Mutating a minibinder against an HTH domain

The target is a DNA binding HTH domain-containing protein from Hyphomicrobiales, or possibly one domain of it.

Target sequence: MYLSGPEPRQFVDALVGLTAAQVERELILSTLHLSGGNRTHTAKMLGISIRTLRNKLSQYAREGIHIDIGADAL

Starting minibinder: MSLAERIREIKARFEEYAREVVETFPPSEAAILLALLYPIALRPMKRAVKEHLARIPDPEERRREREEAKRIARPFFEEMEAAIRRLAS

Nothing here is measured in a lab: the structures and the effect of each mutation are computer predictions.

Is binding better after L36V? No, it is predicted to be worse. L36, in the binder's second helix, nestles against target L15, V23 and L27, whereas the valine variant cannot be placed reliably on the target. Valine is shorter and less suited to a helix, so it probably fills this hydrophobic patch poorly. The starting design remains the parent, the best design so far, from which each variant is made.

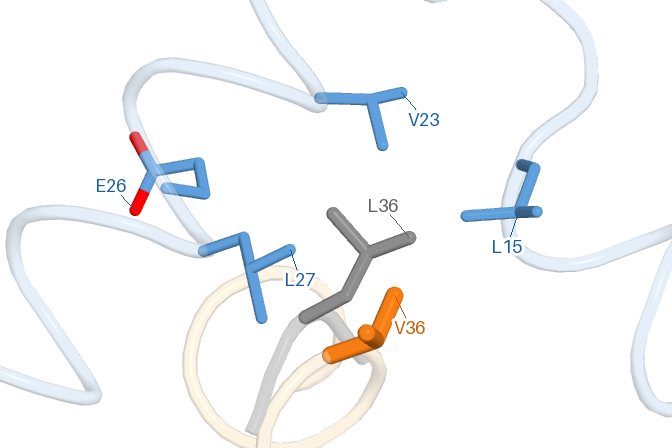
L36V near target L15, V23, E26 and L27, with the old side chain in gray, the new one in orange and target residues in blue. In every panel, a dashed line is a polar contact in that particular model; the text counts only contacts that most of the models share.

Does L42D favour or disfavour binding to the target? It is predicted to disfavour it. Binder L42, also in the second helix, rests against I69 in a target loop, and with aspartate the modelled complex becomes uncertain. A likely reason is that a negative charge replaces a nonpolar contact, close to the target's own acidic D68.

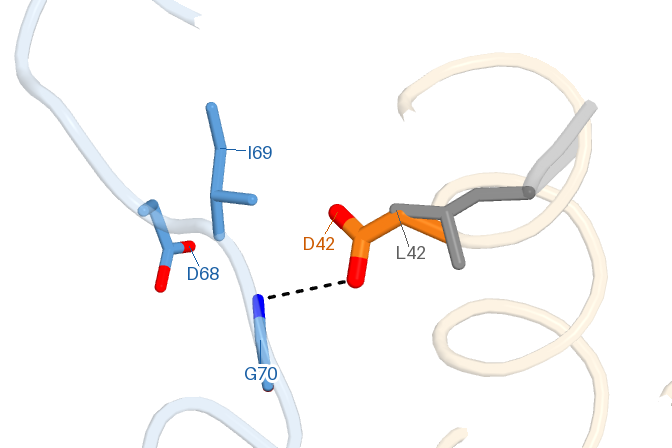
L42D beside target D68, I69 and G70.

Does A73S reduce the binder's affinity for the target? No, predicted affinity seems steady. Alanine and serine at this third-helix position both only graze target A71 and L74, so the added hydroxyl appears to have little to do. Binder I40 gains a contact with target A14, without evident benefit, and the parent is kept.

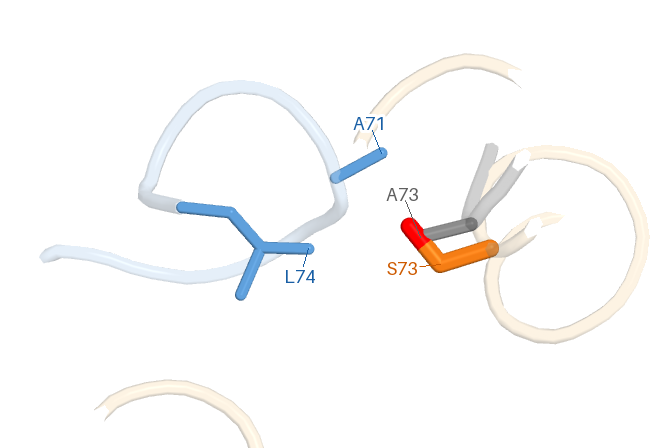
A73S beside target A71 and L74.

Suppose P39G were present. Would this binder become a poorer binder of the target? No, it is predicted to be a far better one. P39, within the second helix, leans on target S30 and I69, while glycine instead makes a backbone hydrogen bond to S30. Proline lacks an amide hydrogen and strains a helix, so removing it may let the backbone settle closer to the target.

The first helix shifts too: binder F14 and Y17 gain target A14, and Y17 trades target P8 for Q10, while binder R13 and F14 leave target F11. This variant becomes the parent.

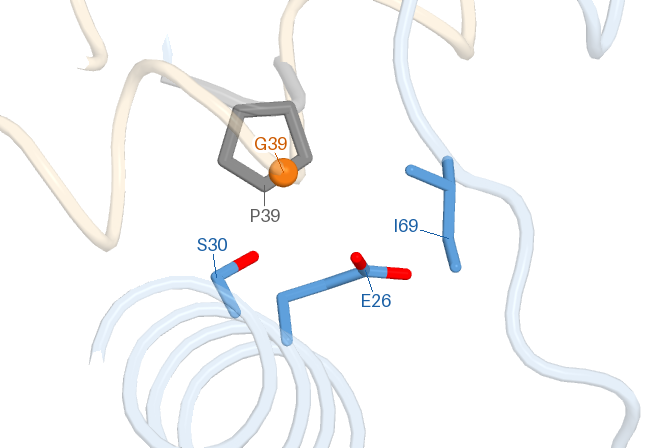
P39G near target E26, S30 and I69.

Is binding better after E20Y? No, the prediction is worse. In the parent, first-helix E20 lies along target R9, Q10 and F11 and hydrogen-bonds to the F11 backbone. Tyrosine touches only target P8, and the target's F11 exchanges binder F25 for L37. Losing a carboxylate that suits this stretch of backbone is a plausible cause.

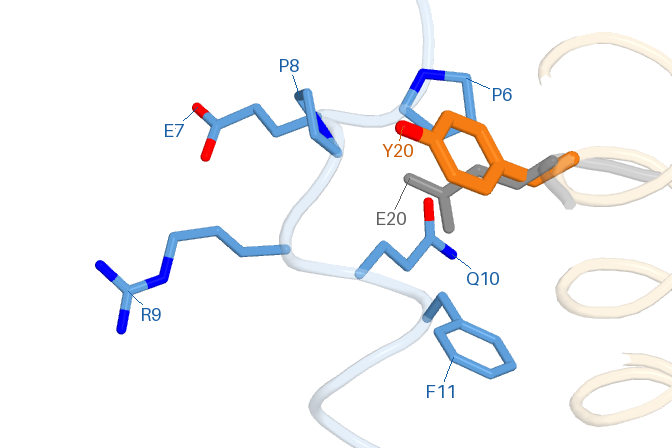
E20Y beside the target segment from P6 to F11.

Does Y17H favour or disfavour binding? The model says it disfavours it. Y17, in the binder's first helix, spans target Q10, F11 and A14, but histidine retains only F11. The smaller, more polar ring presumably covers too little of this surface.

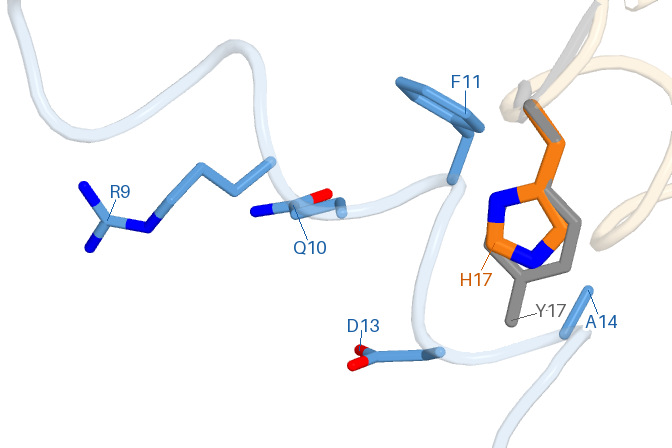
Y17H near target R9, Q10, F11, D13 and A14.

Does Y17L reduce the binder's affinity? Yes, predicted affinity falls sharply. Leucine keeps target Q10 and F11 but misses A14. Although binder L37 gains target F11, binder E20 and F25 both lose it, and E20's hydrogen bond to its backbone goes too. Together with the histidine result, this suggests that tyrosine's reach matters and that hydrophobicity alone cannot replace it.

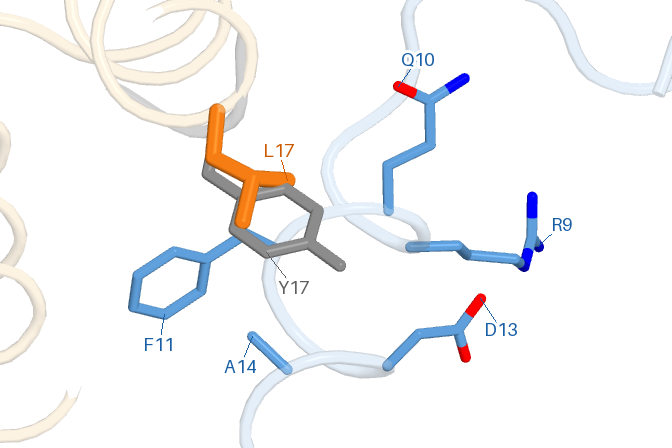
Y17L near target R9, Q10, F11, D13 and A14.

Suppose E20M were present. Would the binder be poorer? Yes, it is expected to bind less well. Methionine still touches target Q10 but gives up R9, F11 and the hydrogen bond to the F11 backbone. Both an aromatic ring and a flexible nonpolar chain lose that bond, which points to glutamate's polar tip as the useful feature.

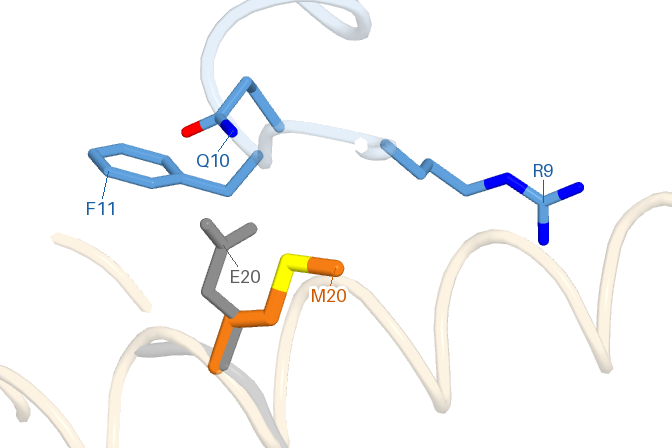
E20M beside target R9, Q10 and F11.

Is binding better after A35L? Not better; it is predicted to be about the same. This second-helix position keeps its backbone hydrogen bond to target S30, and leucine adds packing with target S30, T31 and L34. Binder Y38 and L42 gain target I69, and R74 gains target A71. However, binder I32 loses target M45, while L42 and K46 lose target D68, including K46's salt bridge. The gains and losses may cancel, and the parent stays.

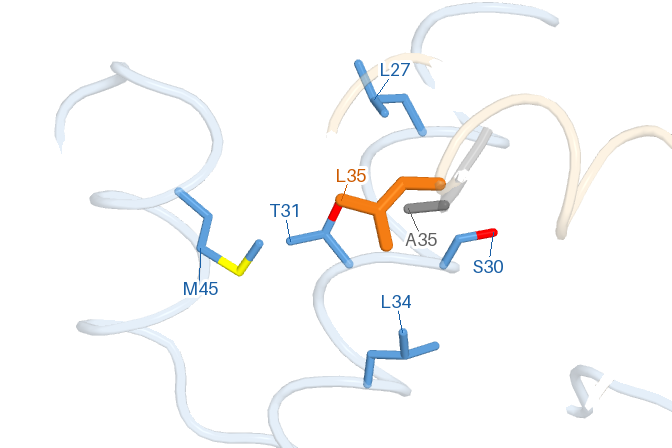
A35L near target L27, S30, T31, L34 and M45.

Does E81A favour or disfavour binding? It is predicted to favour it. In the parent, third-helix E81 lies against target L34, which alanine only brushes. Binder Y38 and L42 gain target I69, L42 leaves target D68, and K46 gains target A73. Removing a charge from beside a hydrophobic side chain may help, as may alanine's preference for helices. E81A is carried forward with P39G.

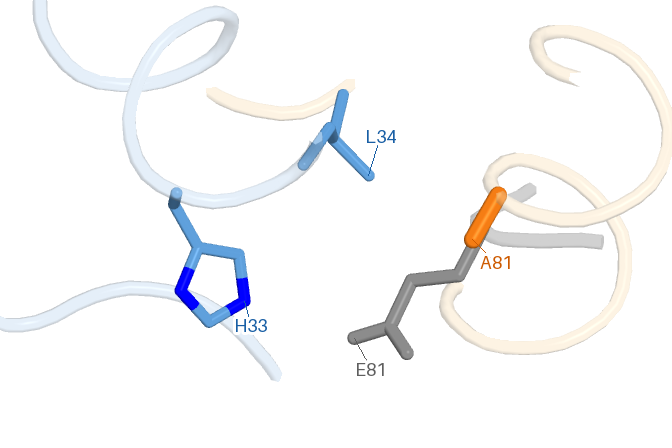
E81A beside target H33 and L34.

Does R71E reduce the binder's affinity? No, computed affinity hardly moves. Neither arginine nor glutamate at this third-helix position makes a lasting contact with the target, which probably explains why even a charge reversal is tolerated. The mutation is not kept.

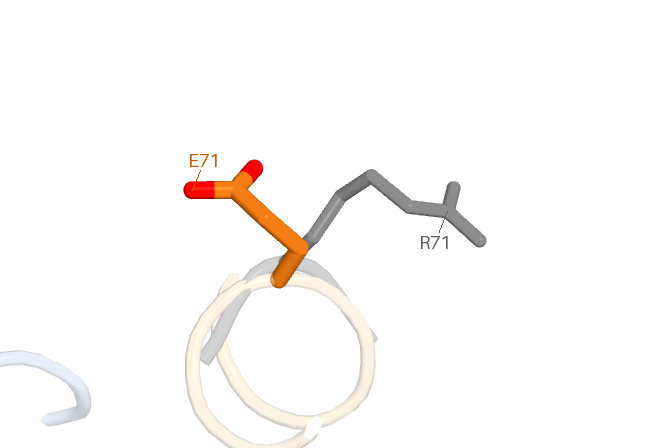
R71E, with no target residue close enough to be drawn.

Suppose V21W were present. Would the binder be poorer? Yes, far poorer in the prediction. Valine and tryptophan at this first-helix position both touch target F11. With tryptophan, though, neighbouring binder E20 loses its contact with target R9 and its hydrogen bonds to the backbone of Q10 and F11. The bulky ring seems to hold one contact at the expense of those beside it.

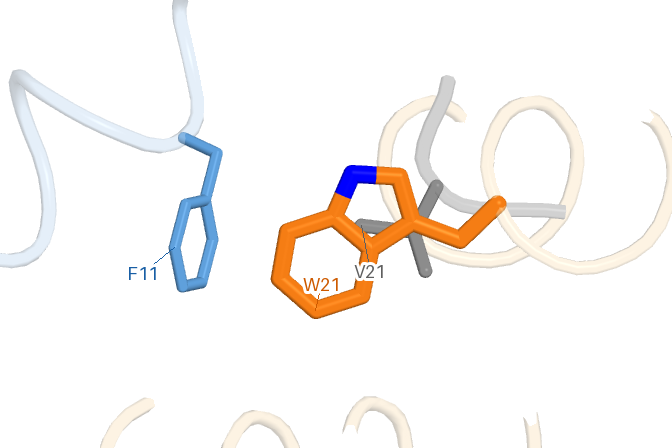
V21W beside target F11.

Is binding better after K46M? No, it is predicted to be much worse. K46, in the second helix, touches target A73 in the parent, and the methionine variant has no dependable binding arrangement. Lysine's charge may suit this acidic part of the target, since it pairs with D68 in some of the other models. That salt bridge is not seen in this parent, however, so the contacts do not fully explain the drop.

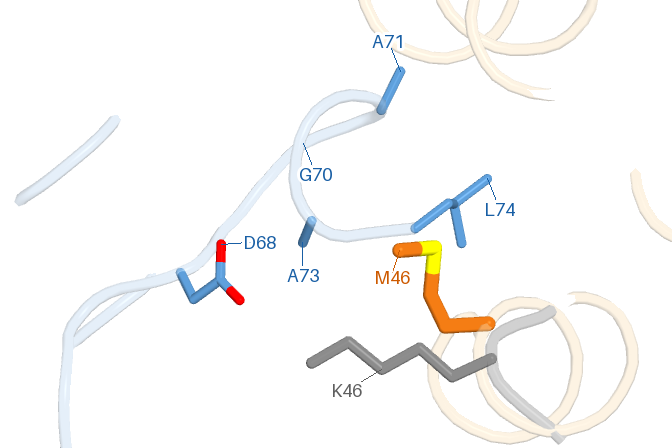
K46M near target D68, G70, A71, A73 and L74, with the variant laid onto the earlier design's pose.

Does I84V favour or disfavour binding? The prediction is that it favours it. Third-helix I84 only skims target L34 and M45, whereas the shorter valine sits properly against L34. Binder R85 also gains a hydrogen bond to that leucine's backbone, and binder I32 reaches target L46. Trimming the side chain may let the helix draw nearer. I84V joins P39G and E81A in the parent.

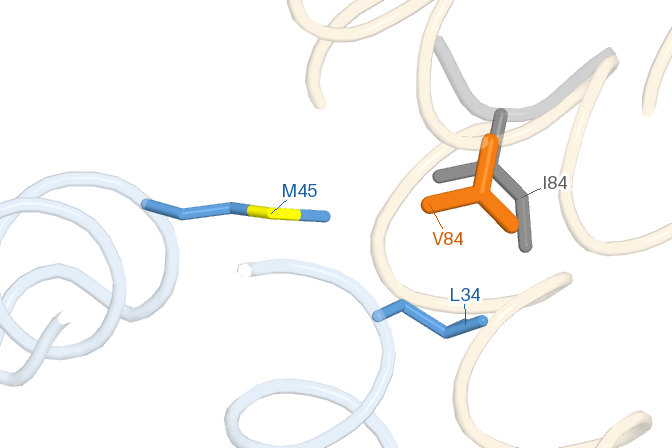
I84V beside target L34 and M45.

Does V21I reduce the binder's affinity? No, it looks steady in the model. Isoleucine meets target F11 just as valine does, without the losses at binder E20 that accompany tryptophan. The site appears to have room for a little extra bulk but gains nothing from it, so valine stays.

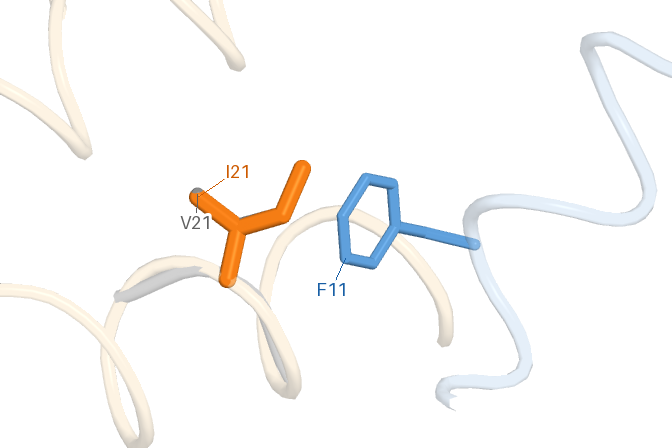
V21I beside target F11.

Suppose L37F were present. Would the binder be poorer? No, it is expected to be about as good as before. Second-helix L37 hardly reaches target A14, while phenylalanine contacts both A14 and F11. Meanwhile, binder L33 loses target F11 and binder L36 loses target L15. The ring seems to redistribute hydrophobic packing without improving it, and the parent is retained.

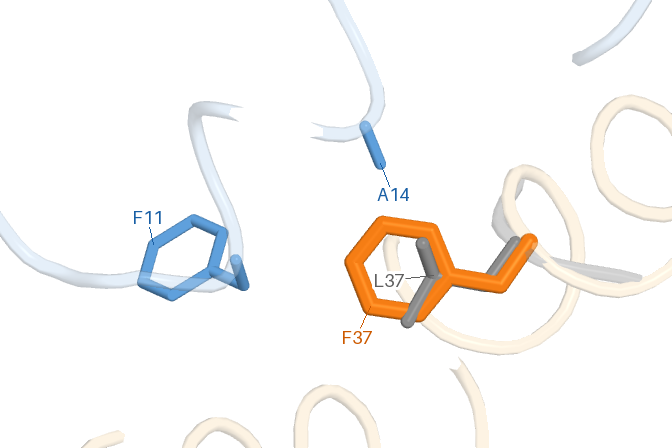
L37F beside target F11 and A14.

Is binding better after R43M? No, it is predicted to be essentially unchanged. R43, in the second helix, touches target L18 and forms a salt bridge with target E26, but also lies near the positive charge of target R25. Methionine contacts L18 and E26 with neither the attraction nor the repulsion, which may be an even trade. Arginine stays.

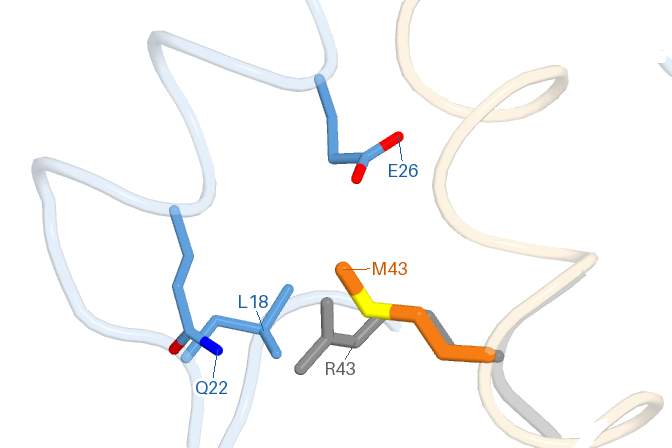
R43M near target L18, Q22 and E26.

Does A69R favour or disfavour binding? It is predicted to disfavour it strongly. Third-helix A69 is at the edge of contact with L74, the target's last residue, while arginine presses against it and hydrogen-bonds to its backbone. Yet binder R66 loses its packing with that leucine, L42 loses target A73, and I32 loses target L46. The long side chain may displace the target's tail, costing more than its new bond provides.

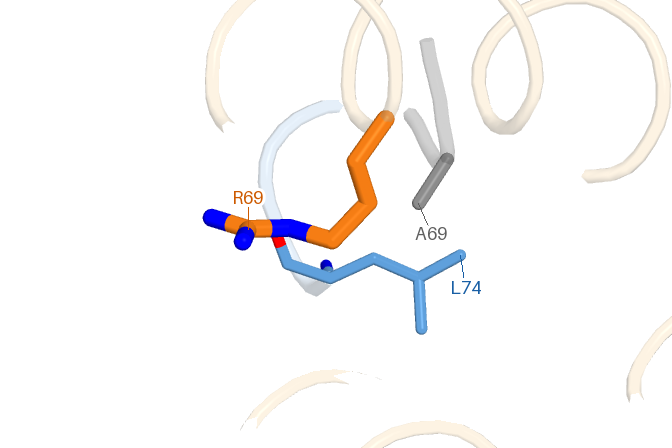
A69R beside target L74, with the old binder laid onto the new pose.

Does L36E reduce the binder's affinity? Yes, predicted affinity drops steeply. Leucine's fit against target L15, V23 and L27 gives way to a complex that cannot be modelled with confidence. Burying a carboxylate among those side chains, near target E26, is likely to be costly. Along with L36V, this suggests that the site needs both leucine's shape and its nonpolar character.

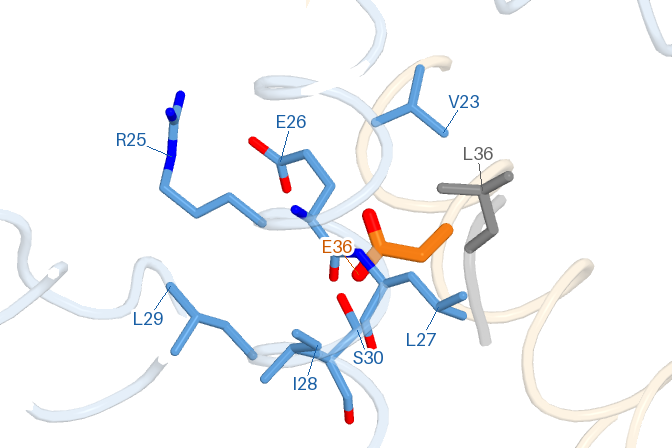
L36E near target V23 and R25 through S30, with the variant laid onto the earlier design's pose.

The best design overall carries P39G, E81A and I84V. It is predicted to bind far better than the starting design, with a confidently modelled interface.

Final sequence: MSLAERIREIKARFEEYAREVVETFPPSEAAILLALLYGIALRPMKRAVKEHLARIPDPEERRREREEAKRIARPFFEEMAAAVRRLAS

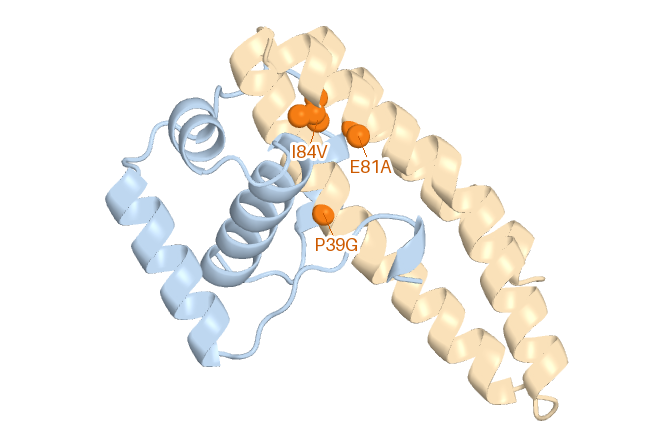
The whole final complex, with the target in pale blue, the binder in pale orange and side chains that differ from the start as orange spheres.

Against this target, the predictions favour a leucine at binder position 36 for the patch of target L15, V23 and L27, and a nonpolar residue at 42 beside the target's D68 to G70 loop. Around target Q10, F11 and A14, they favour tyrosine at binder position 17 for coverage, glutamate at 20 for hydrogen bonds to the backbone, and valine or isoleucine at 21. Lysine is preferred to methionine at binder position 46, where it pairs with target D68 in the final model.

Elsewhere the predictions favour small side chains: glycine at binder position 39 against target S30, and alanine at 81 and valine at 84 near target L34. Binder positions 35, 37, 43, 71 and 73 tolerate the substitutions tried. The features to avoid, on these predictions, are proline at 39, acidic residues at 36 or 42, shorter side chains at 17 or 36, and bulky ones at 21 or 69, where they appear to disturb neighbouring contacts.